Mutations in a nanobody modelled against a peptidoglycan binding-like domain-containing protein from Campylobacterales

Target sequence: MKQREAKVSFQALSMGESGTMVYIVQKILNTIGYELKEDGIFSFKTQKAVKEFQETKDTLLVDGIVGYKTMKAIDEMSSISQIDK

Starting nanobody (VHH): QVQLVESGGGSVQAGGSLRLSCAASGQLADFQGIGWFRQAPGKEREGVAALLGSKTNPYYADSVKGRFTVSLDNAKNTVYLQMNSLKPEDTALYYCAAQYRFNIRVFDPDGYDYWGQGTQVTVSA

Here is the predicted structure of the unmutated complex.
């Protein structure tokens, strides 16, 4: 919420869309083990990756759409880097 | 600092069953995934079974699907591998491994940060 409030109305991202936010989603997904082309085009491959990620979380609907909850979850997994002390 | 200790290995006749345990010195809730791997003499280490994320969606290698079951006991901080209908081809050193950072490639050994020492499983004809 805080860091992303400049995007007050988070626009859901889905198949057929393109742009900087799609590129960012692809880049973040690749940090957690996907191998997407970071071309900013929400293709079938990007949708498949989003569905697979959603399946790993009990709290997410598996619809292949990057809404607020899915984006938050992806961001959390990419920024988890706590190393046991 | 995190340690994984496997147990439950041993010798069994083909068709038999064994249950492997993996006890963690850290909390299992802190890991993003837990996997079982195995390595037979002269072969590369291969993934067998894994739990990722919420750990309710198990993953299995094709060669063990329907025979092996991975499960988690949060109260005992332990992961199990139930191995049924064992075959001589299942003979291997079995390793428990954990992902600290989330990685969707559950059978890639490079995605695992912590490894146990292994427990031997031997299946005789």
């Amino acid at each position: 919420m805080k860091q992303r409030e400049a995007k007050v109305s988070f626009q859901a991202l889905s198949m057929g869309e393109s742009g900087t936010m799609v590129y960012i989603v692809q880049k973040i997904l690749n940090t957690i083990g996907y191998e997407l082309k970071e071309d900013g085009i929400f293709s079938f491959k990007t949708q498949k990756a989003v569905k697979e990620f959603q399946e790993t979380k009990d709290t997410l609907l598996v619809d292949g759409i990057v809404g607020y909850k899915t984006m938050k979850a992806i961001d959390e997994m990419s920024s988890i880097s706590q190393i046991d002390k | 600092q995190v340690q994984l200790v496997e147990s439950g290995g041993g010798s069994v006749q083909a068709g038999g069953s064994l249950r492997l345990s993996c006890a963690a010195s850290g909390q299992l809730a802190d890991f993003q995934g837990i996997g079982w791997f195995r390595q037979a003499p002269g072969k590369e280490r291969e993934g067998v079974a894994a739990l990722l994320g919420s750990k309710t969606n198990p993953y299995y290698a094709d060669s063990v699907k329907g025979r092996f079951t991975v499960s988690l006991d949060n109260a005992k901080n332990t992961v199990y591998l139930q191995m049924n209908s064992l075959k001589p081809e299942d003979t291997a050193l079995y390793y428990c491994a954990a992902q600290y950072r989330f990685n969707i490639r559950v059978f890639d050994p490079d995605g695992y940060d912590y490894w146990g020492q292994g427990t031997q499983v031997t299946v005789s004809a």

The site comprised helical target residues, including Ile32, Phe53, Glu55, Thr56 and Met77, and the loop residues Gly33, Tyr34, Glu35, Lys57 and Asp58. The nanobody approached it mainly through CDR2 and CDR3. Both chains were numbered sequentially, without an antibody scheme. All structures and effects on binding came from a predictive model, and none was measured. Each round mutated the template, the best design up to that point, and was compared with it.

1. The variant p.Gln32Trp + p.Arg101Gln was predicted to bind more weakly than the starting design, which remained the template. Gln32 (CDR1) had grazed target Lys57, Met77 and Ile80, and Arg101 (CDR3) had brushed target Ile80, Ser81 and Ile83. The variant could not be placed reliably, so the added bulk and lost charge could not be judged separately.

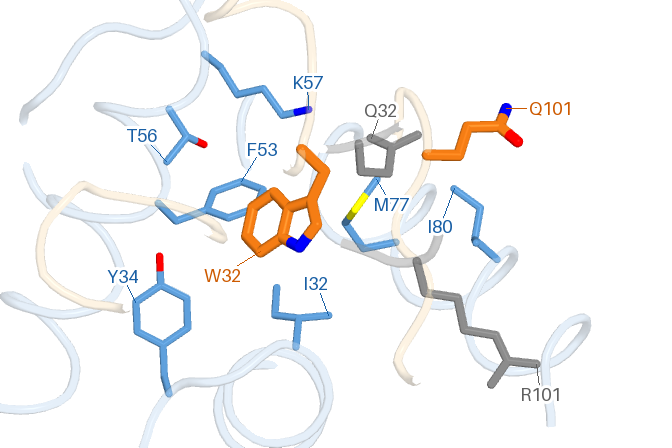
Close-up of p.Gln32Trp + p.Arg101Gln with target Ile32, Phe53, Lys57 and Met77 among those drawn; old side chains are gray, new ones orange and target residues blue. In every panel, a dashed line is a polar contact in that particular model; the description keeps to bonds found in a majority of the models.

2. With p.Ser54Met + p.Arg105Leu, predicted affinity was lower and the binding mode uncertain. Ser54 (CDR2) had hydrogen-bonded to target Asp58 and, backbone to backbone, to target Thr56. Arg105 (CDR3) had lain against target Gly33 and formed a salt bridge with Glu35. Neither hydrophobic replacement could offer a polar side chain to these acids, a plausible cost.

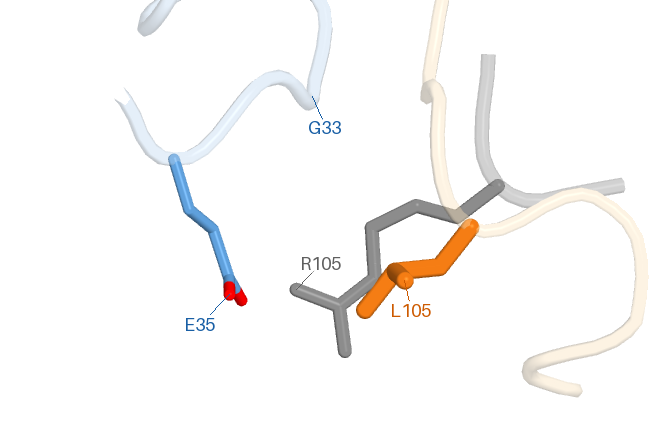
p.Arg105Leu laid onto the earlier pose, with target Gly33 and Glu35.

3. The pair p.Tyr100Arg + p.Asn103Ser gave a poorer predicted binder with no dependable placement. In CDR3, Tyr100 had rested on target Ile83, while Asn103 had only skimmed target Ile32 and Gly33. A charged arginine may have suited the isoleucine less than an aromatic ring did.

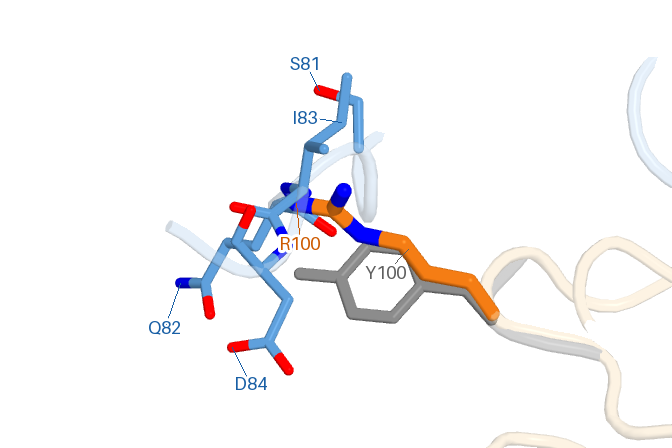
p.Tyr100Arg superposed on the earlier pose, with target Ser81, Gln82, Ile83 and Asp84.

4. Combining p.Asn57Lys + p.Asn103Leu was computed to be unfavorable. Asn57 (CDR2) had hydrogen-bonded to the backbone of target Glu55, and Asn103 had been peripheral. No trustworthy complex emerged to show whether the longer lysine or the nonpolar leucine was responsible.

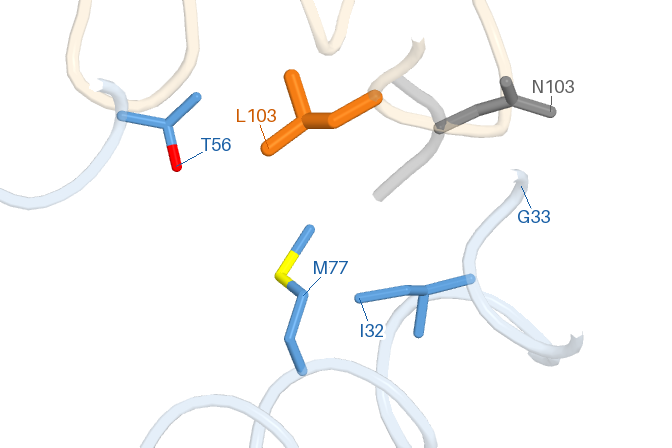
p.Asn103Leu with target Ile32, Gly33, Thr56 and Met77.

5. The variant p.Ser54Ala + p.Tyr100Lys was less likely to bind, by the model, and its position was unresolved. Alanine removed the binder hydroxyl near target Asp58, and lysine replaced the ring against target Ile83. Either loss might have mattered, and the starting design was kept.

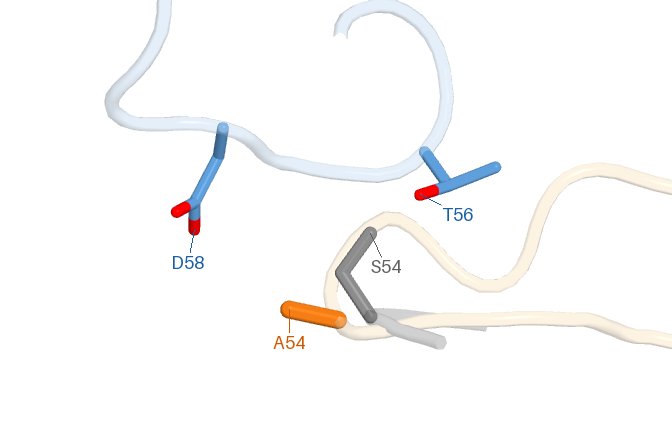
p.Ser54Ala with target Thr56 and Asp58.

6. With p.Gln32Glu + p.Ile104Ala, the nanobody was predicted to bind more tightly, and this became the template. Ala104 (CDR3) retained isoleucine's backbone hydrogen bond to target Ile32 and its packing against Gly33 and Tyr34, suggesting that a large side chain was unnecessary. Glu32 touched target Lys57 and Met77 only lightly, although its charge may have complemented the lysine. Elsewhere, Ser54 stopped packing against target Asp58, and Asn57 lost its bond to target Glu55.

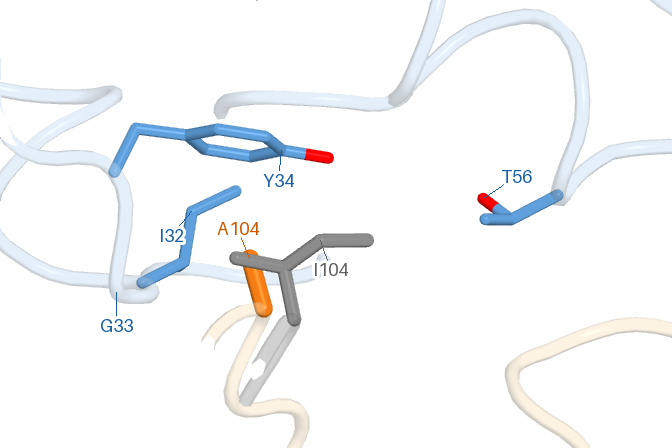
p.Ile104Ala with target Ile32, Gly33, Tyr34 and Thr56.

7. Predicted affinity was much lower for p.Ser54Asp + p.Arg105Lys. Ser54 had hydrogen-bonded to target Thr56 and Asp58, and Arg105 had lain along target Gly33 and Glu35. The mutations added an acid near Asp58 and shortened a basic side chain, but without a credible complex neither could be blamed.

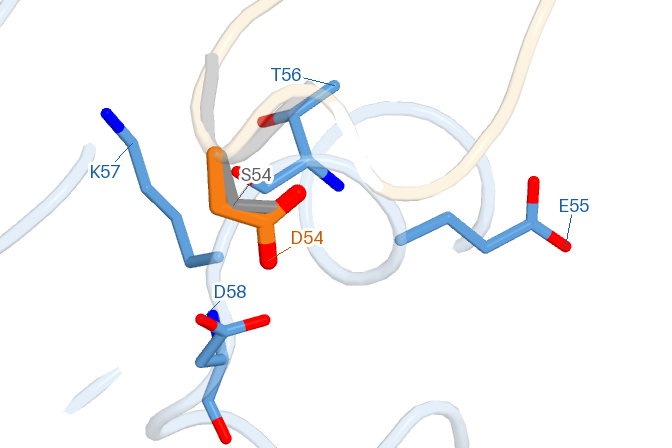
p.Ser54Asp laid onto the earlier pose, with target Glu55, Thr56, Lys57 and Asp58.

8. The pair p.Glu32Asp + p.Tyr100Phe was computed to be strongly unfavorable, leaving no settled binding mode. Glu32 had only grazed target Lys57 and Met77, and Tyr100 target Gln82 and Ile83. These marginal contacts did not explain so large a response to losing a methylene and a hydroxyl.

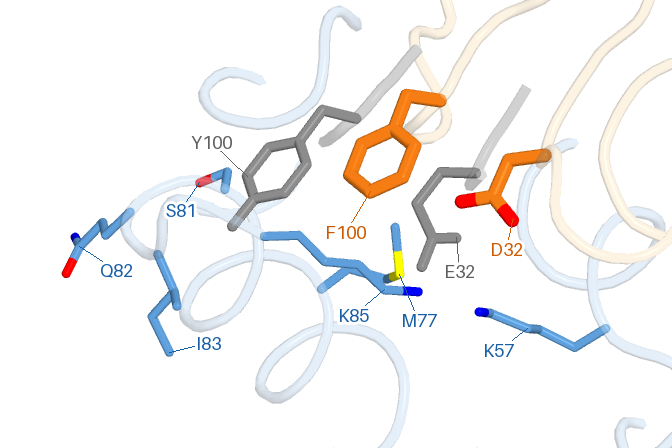
p.Glu32Asp + p.Tyr100Phe with target Lys57, Met77, Ser81, Gln82, Ile83 and Lys85.

9. Introducing p.Gln27Asp + p.Phe102Val produced a far poorer predicted binder that could not be positioned reliably. Gln27 (CDR1) had made no lasting contact, whereas Phe102 (CDR3) had nestled among target Ile32, Phe53, Thr56 and Met77. Valine probably filled this largely hydrophobic patch less well, though it was not tested alone.

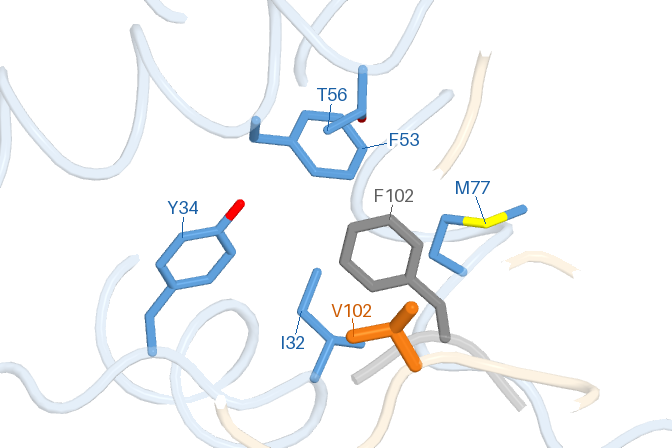
p.Phe102Val superposed on the earlier pose, with target Ile32, Tyr34, Phe53, Thr56 and Met77.

10. The variant p.Ser54Asp + p.Gly111Val was more likely to bind, by the model, and was carried forward. Asp54 kept serine's backbone bond to target Thr56, packed against target Lys57 and Asp58, and hydrogen-bonded to the Asp58 backbone, despite the nearby like charge. Binder position 111 stayed off the target, while Arg101 gained contact with target Ser81. Comparison with round 7 showed that the outcome with Asp54 depended on the accompanying mutation.

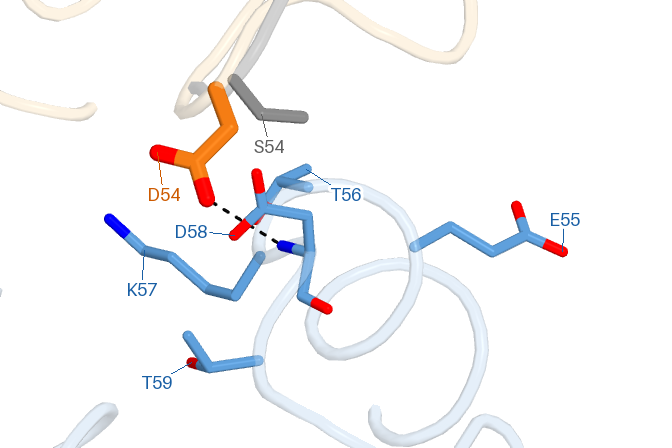
p.Ser54Asp with target Glu55, Thr56, Lys57, Asp58 and Thr59.

11. With p.Phe102Met + p.Ala104Thr, binding was predicted to be much weaker, with no clear placement. Phe102 had contacted target Ile32, Tyr34, Phe53, Thr56 and Met77, and Ala104 had sat against target Ile32, Gly33 and Tyr34. Since the larger isoleucine had once fitted at 104, exchanging a rigid ring for flexible methionine seemed the likelier cause.

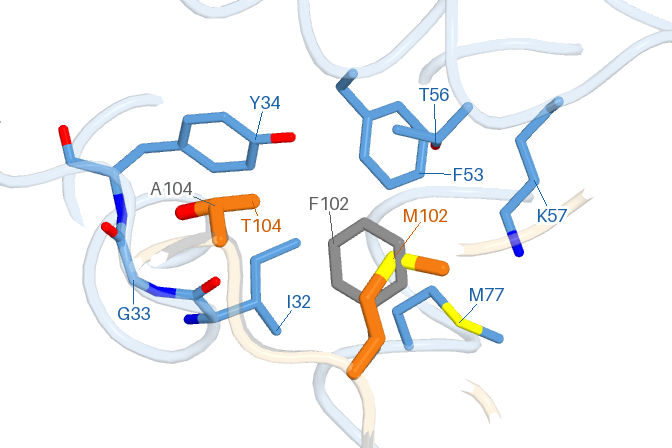
p.Phe102Met + p.Ala104Thr laid onto the earlier pose, with target Ile32, Gly33, Tyr34, Phe53, Thr56, Lys57 and Met77.

12. The combination p.Phe31Met + p.Asn57Val was far less likely to bind, by the model. Phe31 (CDR1) had no persistent target contact, and in this template Asn57 again bonded to the target Glu55 backbone. Valine's side chain could not do so, but the complex was too uncertain to assign a cause.

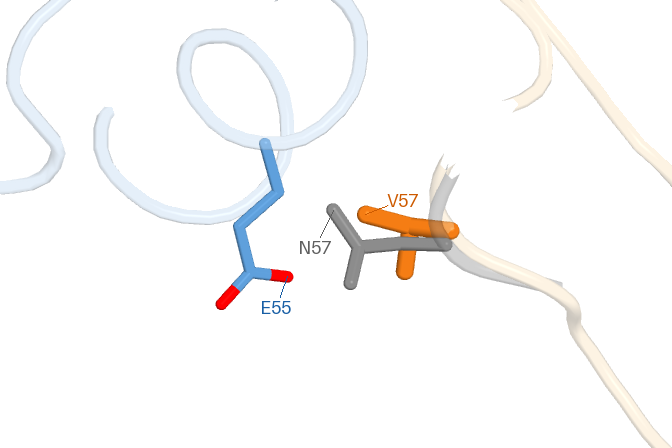
p.Asn57Val superposed on the earlier pose, with target Glu55.

13. For p.Asn57Thr + p.Tyr100Phe + p.Arg105Val, predicted affinity was far lower and no convincing complex formed. Asn57 had bonded to target Glu55, Tyr100 had lacked stable contacts, and Arg105 had rested on target Gly33 and Glu35. Removing the positive charge beside Glu35 was one possible cause, echoing round 2.

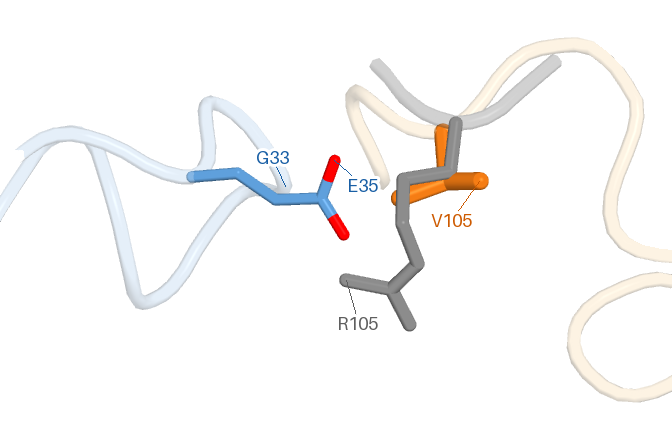
p.Arg105Val laid onto the earlier pose, with target Gly33 and Glu35.

14. The set p.Asn57Val + p.Gln99Ser + p.Asp108Glu gave a better predicted binder and became the template. Val57 gave up the hydrogen bond and merely brushed target Glu55, while CDR3 positions 99 and 108 remained off the target. However, Phe102 gained contact with target Lys57, and Arg105 formed a salt bridge with target Glu35, suggesting an indirect adjustment of CDR3. The Asn57 bond was thus dispensable here, casting suspicion on p.Phe31Met in round 12.

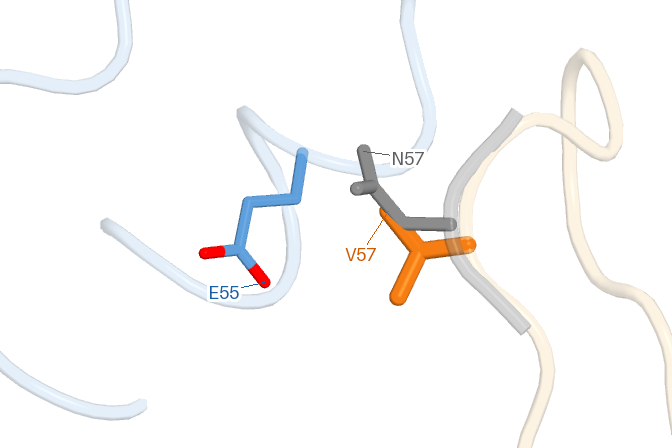
p.Asn57Val with target Glu55.

15. The pair p.Glu32Pro + p.Asp113Glu was predicted to bind far more weakly. In the template, Glu32 had formed a salt bridge with target Lys57 and packed against Met77; proline did neither. Binder position 113 lost its slight contact with target Lys85, which Tyr100 now met. Arg101 also left target Ile80, and Phe102 left target Tyr34 and Lys57. Losing the acid, or constraining CDR1 with proline, may have loosened the neighboring contacts.

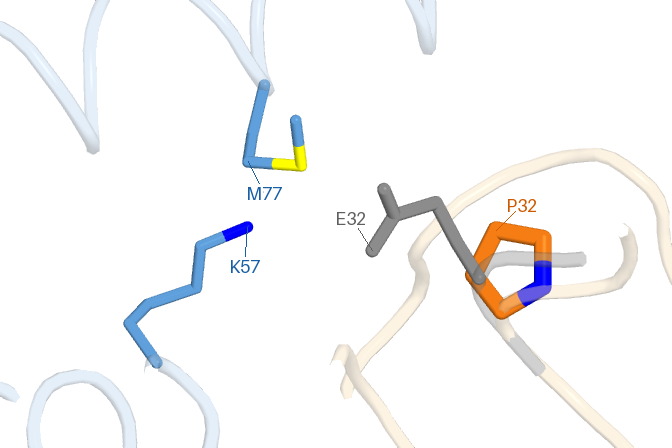
p.Glu32Pro with target Lys57 and Met77.

16. Together, p.Asp30Ser + p.Arg105Lys + p.Phe107Leu were computed to be highly unfavorable, and the binding mode was undetermined. Of the three, only Arg105 had steadily engaged the target, at Gly33 and Glu35. Lysine preserved its charge, so the contacts offered little explanation; Asp30 (CDR1) or Phe107 (CDR3) might have supported loop shape.

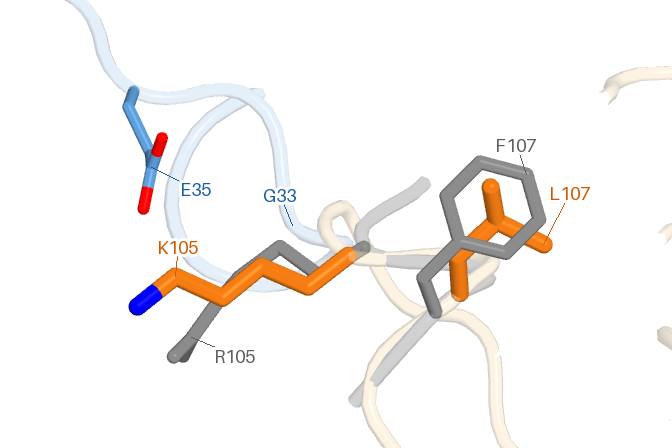
p.Arg105Lys + p.Phe107Leu superposed on the earlier pose, with target Gly33 and Glu35.

17. The variant p.Val57Asp + p.Arg101Tyr was a much poorer predicted binder, without a reliable placement. Val57 had bordered target Glu55, which might have repelled an aspartate. Arg101 had lain against target Ile80 and Ser81, where a rigid ring may have fitted less readily.

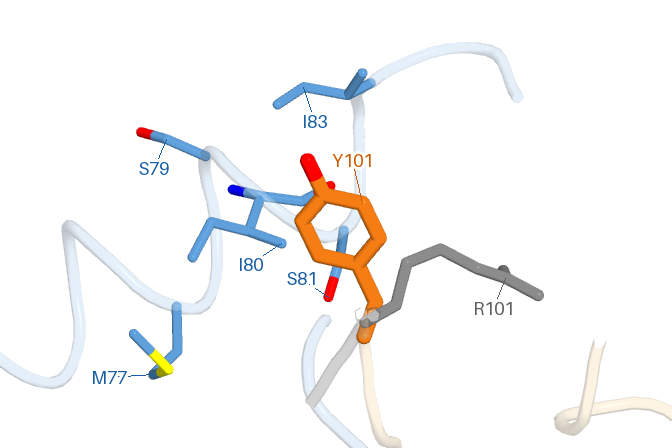
p.Arg101Tyr laid onto the earlier pose, with target Met77, Ser79, Ile80, Ser81 and Ile83.

18. With p.Thr56Lys + p.Arg105Lys, predicted affinity was higher, and both mutations were retained. Binder position 56 (CDR2) had no consistent target contact before or after. Lys105 reproduced arginine's packing on target Gly33 and Glu35 and the salt bridge to Glu35. The contacts did not explain the gain, but lysine was tolerated here, so the losses in rounds 7 and 16 probably depended on the other residues present.

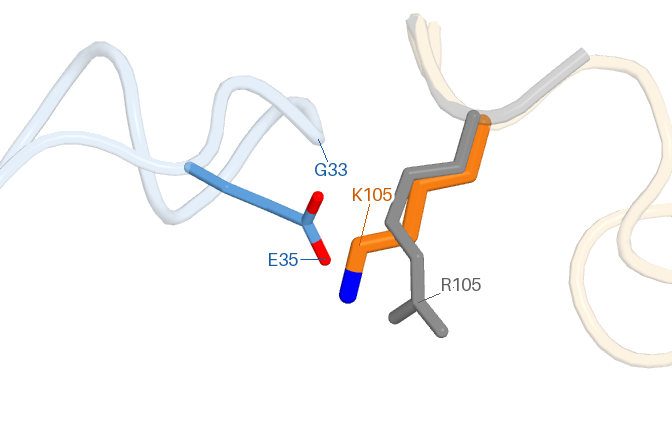
p.Arg105Lys with target Gly33 and Glu35.

The round 18 design was the best overall, with a confidently modelled interface and far tighter predicted binding than the start. It carried p.Gln32Glu + p.Ser54Asp + p.Thr56Lys + p.Asn57Val + p.Gln99Ser + p.Ile104Ala + p.Arg105Lys + p.Asp108Glu + p.Gly111Val.

Final sequence: QVQLVESGGGSVQAGGSLRLSCAASGQLADFEGIGWFRQAPGKEREGVAALLGDKKVPYYADSVKGRFTVSLDNAKNTVYLQMNSLKPEDTALYYCAASYRFNAKVFEPDVYDYWGQGTQVTVSA

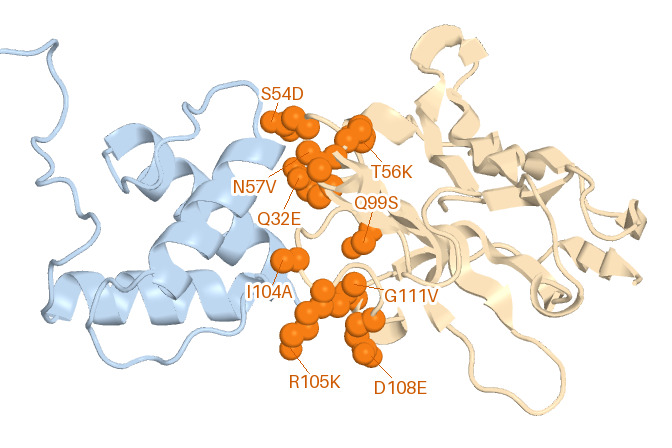
The final complex, with the target pale blue, the binder pale orange and side chains differing from the start as orange spheres.

The predictions favored an aromatic anchor, binder Phe102, against target Ile32, Tyr34, Phe53, Thr56, Lys57 and Met77. Backbone hydrogen bonds flanked it, from binder Ala104 to target Ile32 and from binder Asp54 and Lys55 to target Thr56; a small side chain sufficed at 104. Binder Leu52 and Val57 also packed against target Thr56, and Arg101 against target Ile80 and Ser81. The favored charges were complementary: binder Glu32 and Asp54 paired with target Lys57, and arginine or lysine at 105 with target Glu35.

Because mutations were always combined, individual preferences remained inferences. The predictions argued against smaller or flexible replacements for binder Phe102, nonpolar residues at 54 or 105, tryptophan, aspartate or proline at 32, an acid at 57, and replacing Tyr100 or Arg101.